Client: Which surface of the target does this binder cover?

Consultant: It covers a cluster of aspartates, the loops around them and the ends of neighboring helices, where aromatic and other nonpolar side chains lie. The target is a two-component system response regulator from unclassified Candidatus Margulisiibacteriota.

Client: The target sequence is: MLMKKILIVDDANYFRKKTEKFLMNNGFTVVMAENGEQAIKKYKEESPDLVLMDITMPEIDGITATKIIIEYDSQAKVCMLSCMGQGHIIEACREAGADDFIEKPYDDDKLLAYLKRTLEEI

The starting 75-residue minibinder is: MSERERERQRERDRRELKKLYKIARGYKIKLAAFMEKEENSGGEARERYRRMKNQAWLNLQFVKEKIEEILKRNQ

Predicted structure:
């Protein structure tokens, strides 16, 4: 049985490592990217089951990276995991193809429940 | 407003959004740093970092409101 693979994208080391530790402790395989360019490359190389995507990154931001990933793989599952949760920002993420939005800092149980529901864990 | 004026406004908005997203990233980095320091501190130092964390969060909310205003008017 293969563990689900999650790509975490955030240029803030603390957020990236905190989420990695949480996910690994809950049985996920984790791949990490520090920026949008790495996210796109890692998506193509690792074929993750879900992407947790931050928004505010230099050069290629998370909204743009999401668009590019969805253009590459229309079945990609991308959840924004960001401090930027507000009205039209959330809508822009949906227009880019994001499946959902979870605001940071997040409730551990809420993130885990989302992942189990979205990845159809039984 | 003429088409030329609309195009100039859209360009100004794009430049302003780029600046605002850069500022928002800066507060995200501060928030992350203060969360880490709060987590690794005790006593008065912990409370001080908690206040700094909360201020970084509030500053980020202000920037988000500015971004929202621009996104709304471009719909």
């Amino acid at each position: 049985m293969l563990m689900k693979k999650i790509l975490i994208v955030d240029d803030a080391n603390y957020f990236r490592k905190k989420t990695e530790k949480f996910l690994m402790n809950n049985g996920f395989t984790v791949v990490m990217a520090e920026n949008g360019e790495q996210a796109i490359k890692k998506y193509k190389e690792e074929s993750p089951d879900l992407v947790l995507m931050d928004i505010t990154m230099p050069e290629i931001d998370g909204i743009t990276a999401t668009k590019i990933i969805i253009e590459y793989d229309s079945q990609a599952k991308v959840c924004m995991l960001s401090c930027m949760g507000q009205g039209h920002i959330i809508e822009a993420c949906r227009e880019a193809g994001a499946d959902d939005f979870i605001e940071k800092p997040y409730d551990d149980d809420k993130l885990l429940a989302y992942l189990k529901r979205t990845l159809e864990e039984i | 407003m003429s088409e030329r004026e609309r195009e100039r406004q859209r360009e100004r908005d794009r430049r302003e959004l780029k600046k605002l997203y850069k500022i928002a990233r800066g507060y995200k980095i501060k928030l992350a740093a203060f969360m880490e320091k709060e987590e690794n501190s005790g006593g008065e130092a912990r409370e001080r970092y908690r206040r700094m964390k909360n201020q970084a969060w509030l500053n980020l909310q202000f920037v988000k409101e500015k971004i929202e205003e621009i996104l709304k008017r471009n719909q």

Consultant: Its first helix faces the target's aspartates, Y14 and F15, while its second follows target residues C83 to I89. All structures and outcomes here are computed, not measured. Each step edits the template, the best design so far, and is compared with it.

Client: Would the E36K+E68M variant be predicted to bind less well than the starting template?

Consultant: Yes, far less well. Binder E36 rests against target Y14, and binder E68 hydrogen-bonds to the backbone and side chain of target H88. Methionine cannot replace those bonds, which may matter, but the variant has no reliable placement and neither edit is isolated.

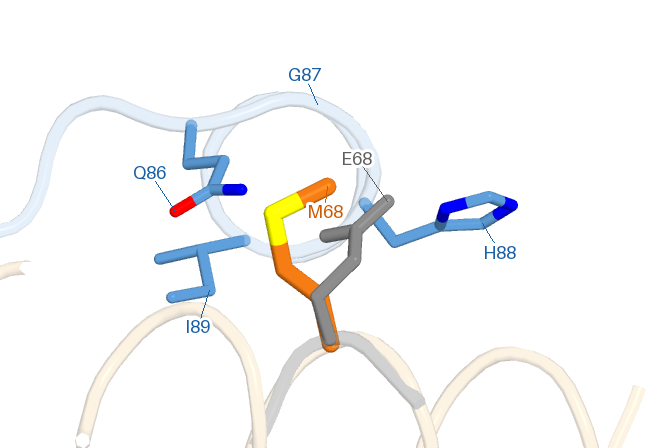
E68M is overlaid on the template's pose near target G87 and H88, with the old side chain gray, the new one orange and target residues blue. Each close-up shows one of several predicted models, with close polar atoms joined by dashes; the text follows the consensus of the predictions, so the two can differ.

Client: Does Q61M reduce the predicted affinity?

Consultant: Yes, modelled affinity seems to decrease. Binder Q61, in helix 2, only grazes target C83, and the variant's placement is uncertain, so the contacts do not explain the loss.

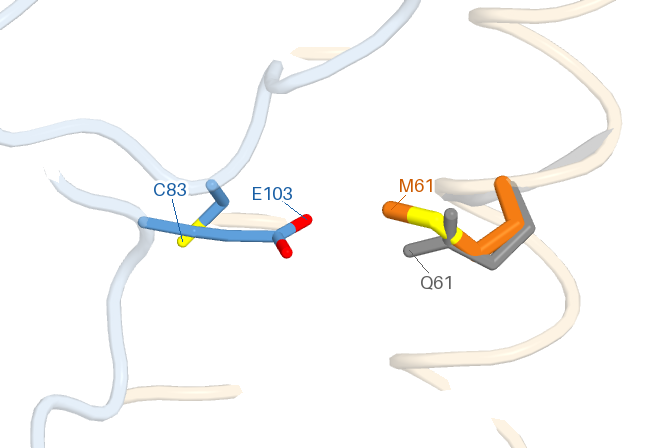
Q61M is overlaid on the template's pose near target C83 and E103.

Client: Good or bad for predicted binding: K64R+E65D?

Consultant: Good, and this becomes the template. In helix 2, K64 bonds to the backbone of target C83 and G85 and pairs with target E103. R64 keeps contact with target M84 but hydrogen-bonds to target Q86, which binder residue 65 only brushes before and after. Arginine's broad polar tip may suit this loop, though either edit could be responsible.

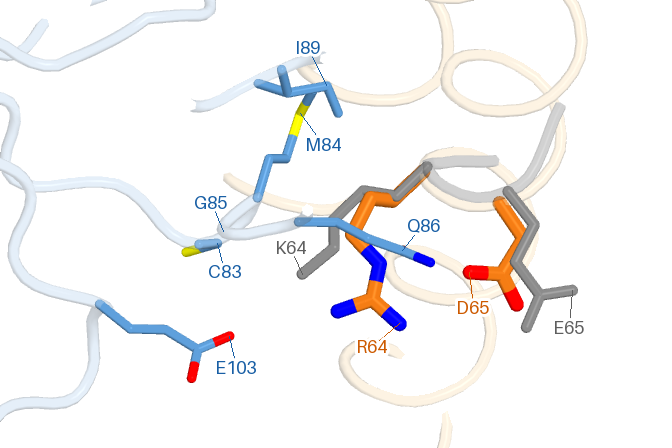
K64R+E65D is shown with target C83, M84, G85, Q86 and E103.

Client: Does K28R+D65E strengthen the modelled binding?

Consultant: No, it is predicted to get much weaker, with no dependable docking. In helix 1, K28 forms salt bridges with target D10, D11 and D54. Since D65E merely restores a starting residue, I suspect that arginine, despite its matching charge, fits this acidic pocket poorly.

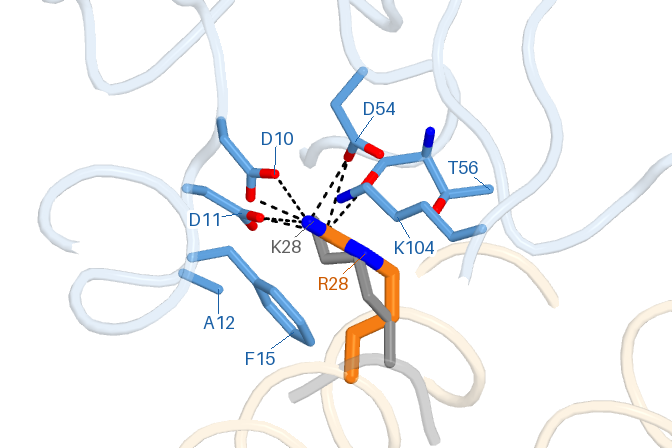
K28R is shown with target D10, D11, D54 and T56.

Client: Is L60Y+L71R expected to increase affinity?

Consultant: No; a large decrease is expected. Both leucines lie in helix 2, L60 against target C83 and M84, L71 against target H88 and I89. Added bulk or charge may disrupt these largely nonpolar contacts, but the variant cannot be placed reliably.

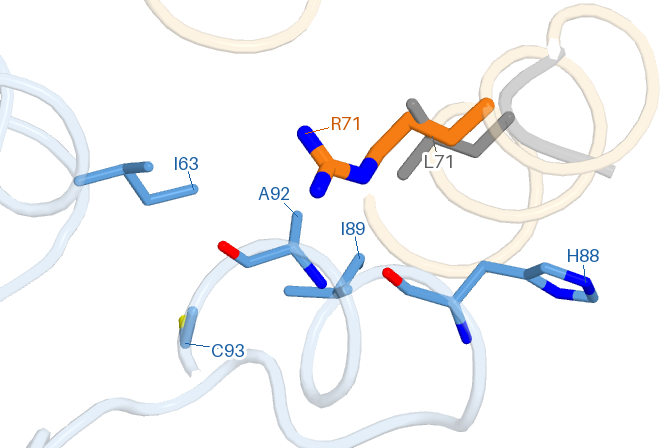
L71R is overlaid on the template's pose near target H88, I89 and A92.

Client: Would L60V+L71V be predicted to bind less well than the template?

Consultant: No, about as well, so the template stays. V60 scarcely reaches target C83 and M84, and V71 keeps target H88 but loses I89. Meanwhile, binder R64 gains a bond to the backbone of target G85. Smaller nonpolar residues seem tolerable here.

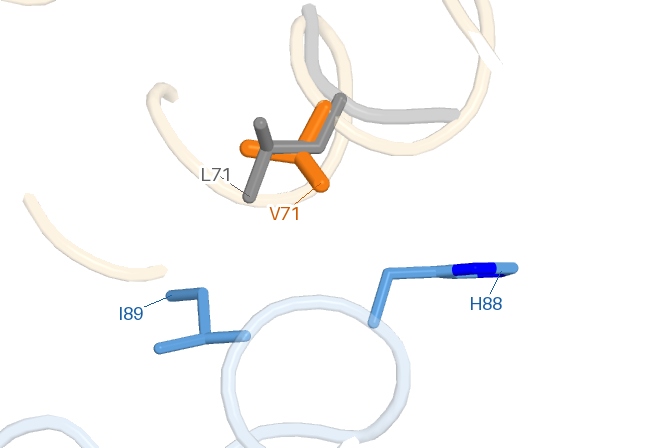
L71V is shown with target H88 and I89.

Client: Does Q61M+E68D reduce the computed affinity?

Consultant: No, computed affinity seems to increase, and both edits join the template. Binder residue 61 trades a hydrogen bond to the backbone of target C83 for nonpolar contact. D68 keeps the bonds to the backbone of target H88 and I89, and binder R64 gains one to target G85. The shorter acid may seat this loop better. Q61M alone scores worse in the starting design, so its effect may depend on its neighbors.

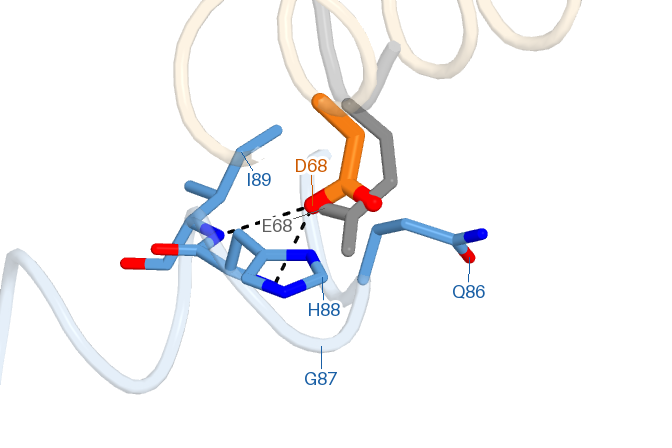
E68D is shown with target Q86, G87, H88 and I89.

Client: Good or bad for predicted binding: Y21W+L71H?

Consultant: Bad. In helix 1, Y21 touches target I55, and tryptophan extends that to target T56 and M84. H71 keeps target H88 but loses I89. Valine loses that contact too in a tolerated variant, so histidine's polarity or tryptophan's bulk is a likelier cause.

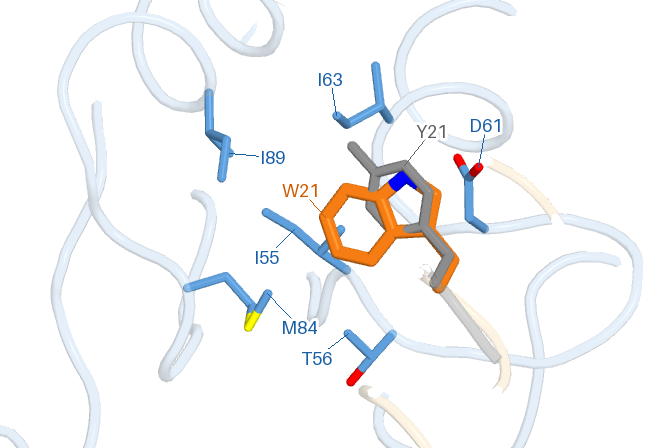
Y21W is shown with target I55, T56 and M84.

Client: Does R25D+E39R strengthen the modelled binding?

Consultant: No, predicted binding gets much weaker, and the binder sits differently. In helix 1, R25 forms a salt bridge with target D11 and lies along T56, M57 and P58; D25 instead meets target T56 and C83. E39 hydrogen-bonds to target Y14, whereas R39 finds no lasting partner. Either charge reversal could hurt, the first plausibly by bringing an acid toward the target's aspartates.

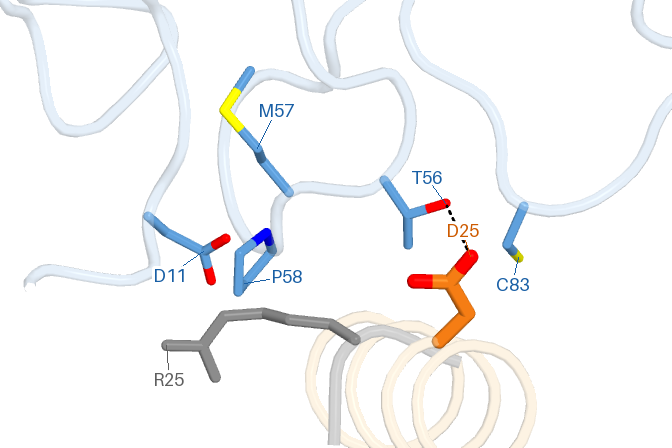
R25D is shown with target D11, T56, P58 and C83.

Client: Is I29Q expected to increase affinity?

Consultant: Yes, an increase is expected, and the template takes this edit. In helix 1, I29 leans on target D11 and A12. Glutamine keeps the A12 contact and hydrogen-bonds to D11, probably giving that charged group a more suitable neighbor than a hydrocarbon.

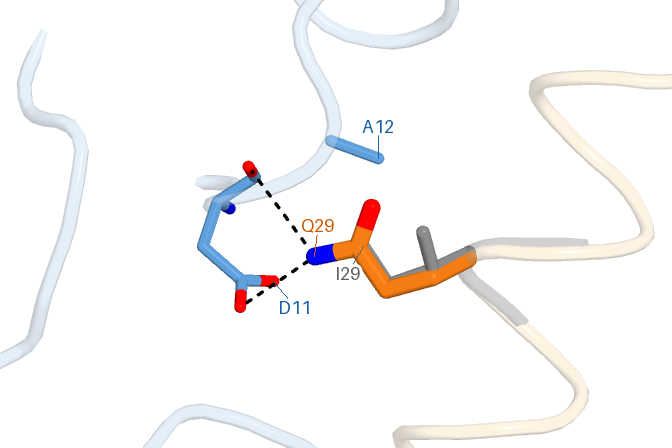
I29Q is shown with target D11 and A12.

Client: Would I67R+D68E be predicted to bind less well than the template?

Consultant: Yes, far less well, and no trustworthy arrangement emerges. In helix 2, I67 contacts target I89, while D68 bonds to the target backbone there. Earlier templates accommodate E68, so a charge against nonpolar I89 is the stronger suspect.

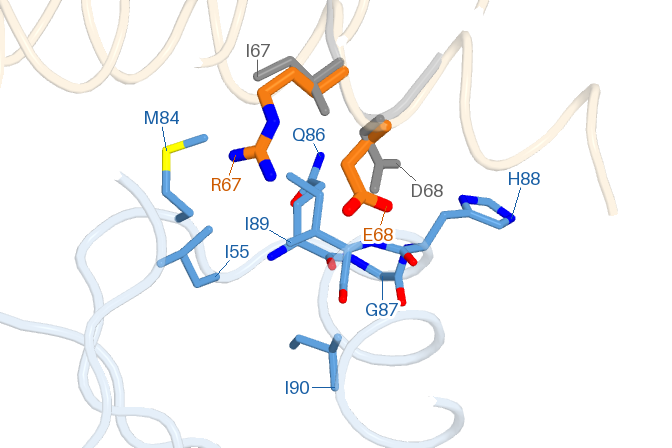
I67R+D68E is overlaid on the template's pose near target M84, H88 and I89.

Client: Does Y21L reduce the predicted affinity?

Consultant: No, modelled affinity seems steady, and the template keeps Y21. Tyrosine rests on target I55, whereas leucine only skims target I55, T56 and D61. The ring apparently contributes little.

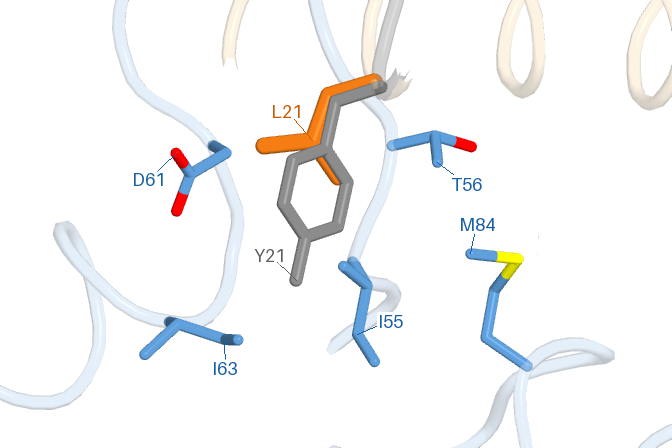
Y21L is shown with target I55, T56 and D61.

Client: Good or bad for predicted binding: E36K+I67V?

Consultant: Bad. K36 still touches target Y14, and V67 keeps target I89 while adding M84. Other contacts appear too, including binder M61 with target C83, so the contacts leave this decline unexplained.

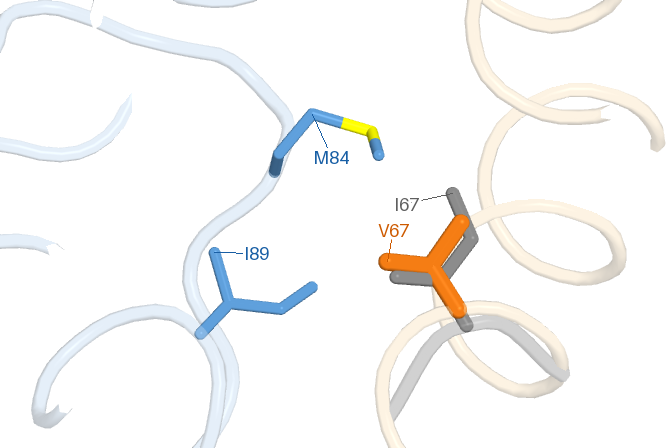
I67V is shown with target M84 and I89.

Client: Does A32D+K72Q strengthen the modelled binding?

Consultant: No, it is predicted to get much weaker. In helix 1, A32 nestles against target Y14 and F15. Aspartate bonds to the target backbone from N13 to F15, but binder K28 and L31 lose target F15, and binder Q29 loses target A12. Binder residue 72 touches target H88 either way, so disturbed packing around D32 seems the likelier cause.

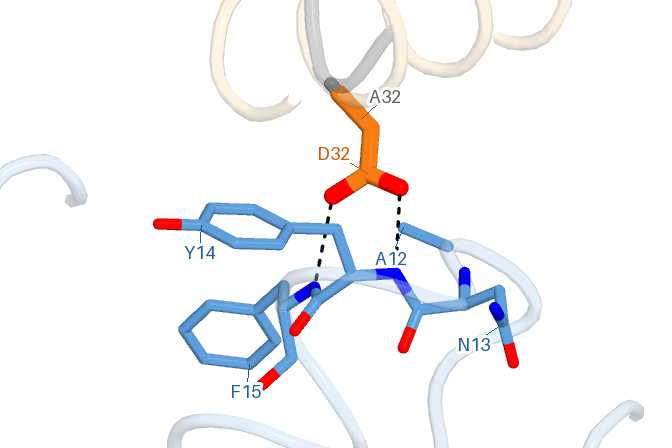
A32D is shown with target A12, N13, Y14 and F15.

Client: Is D68Q+K72A expected to increase affinity?

Consultant: No; a decrease is expected. Q68 keeps the bond to the backbone of target H88 but loses those to its side chain and to the backbone of target I89. A72 still touches target H88. A neutral amide may hold this helix end less well than a carboxylate, though K72A could contribute.

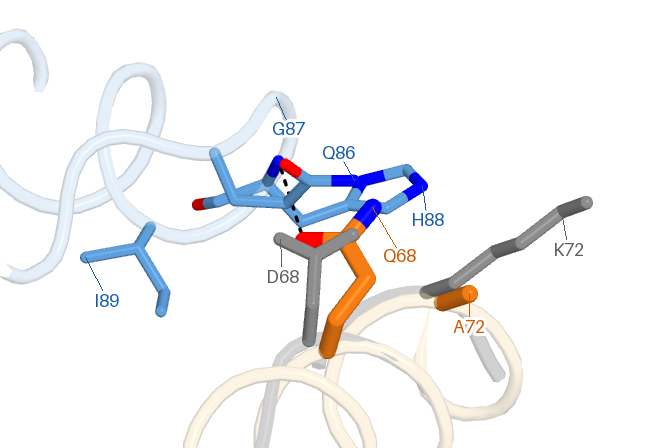
D68Q+K72A is shown with target Q86, H88 and I89.

Client: Would A24S+L60F be predicted to bind less well than the template?

Consultant: Yes, far less well. Binder A24, in helix 1, and L60, in helix 2, both meet target M84. A polar hydroxyl or a bulky ring may spoil that fit, but the variant's position is too uncertain to tell.

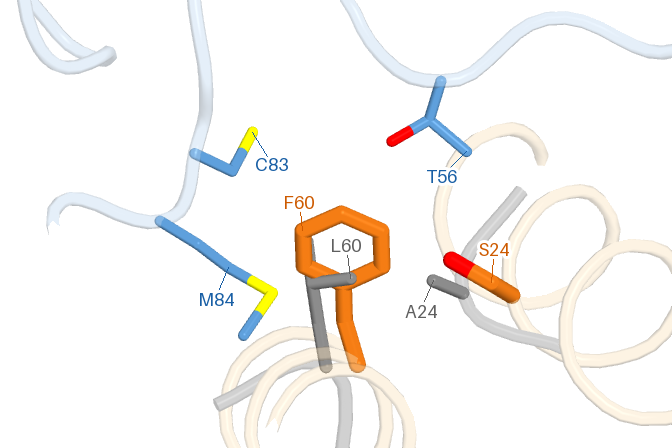
A24S+L60F is overlaid on the template's pose near target T56, C83 and M84.

Client: Which design comes out best overall?

Consultant: The one carrying I29Q+Q61M+K64R+E65D+E68D. It is predicted to bind far better than the start, with a confidently modelled interface. Its sequence is: MSERERERQRERDRRELKKLYKIARGYKQKLAAFMEKEENSGGEARERYRRMKNQAWLNLMFVRDKIDEILKRNQ

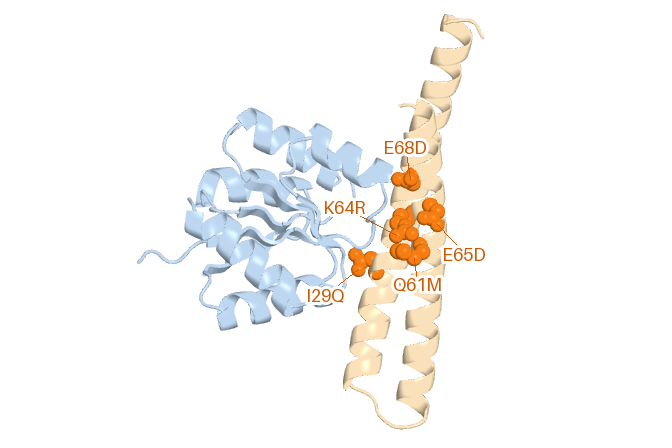
The whole final complex is shown with the target pale blue, the binder pale orange and side chains that differ from the start as orange spheres.

Client: What does this target want from a binder?

Consultant: On binder helix 1, the predictions favor K28 and R25 against the target's aspartates, with Q29 donating a hydrogen bond to target D11. Small A32 and nonpolar L31 and M35 cover the target's Y14 and F15 patch, with E36 and E39 beside Y14.

On helix 2, they favor R64 and D65 along the target loop around Q86, a short acid at 68 for the backbone of target H88 and I89, and aliphatic residues at 60, 67 and 71. Binder position 21 tolerates leucine, and 60 and 71 together tolerate valine.

They disfavor variants with arginine at binder position 28, reversed charges at 25, 36 or 39, a charge at 32, 67 or 71, aromatic rings at 60, or no acid at 68. Those warnings come from paired edits, so the blame at any one position remains an inference.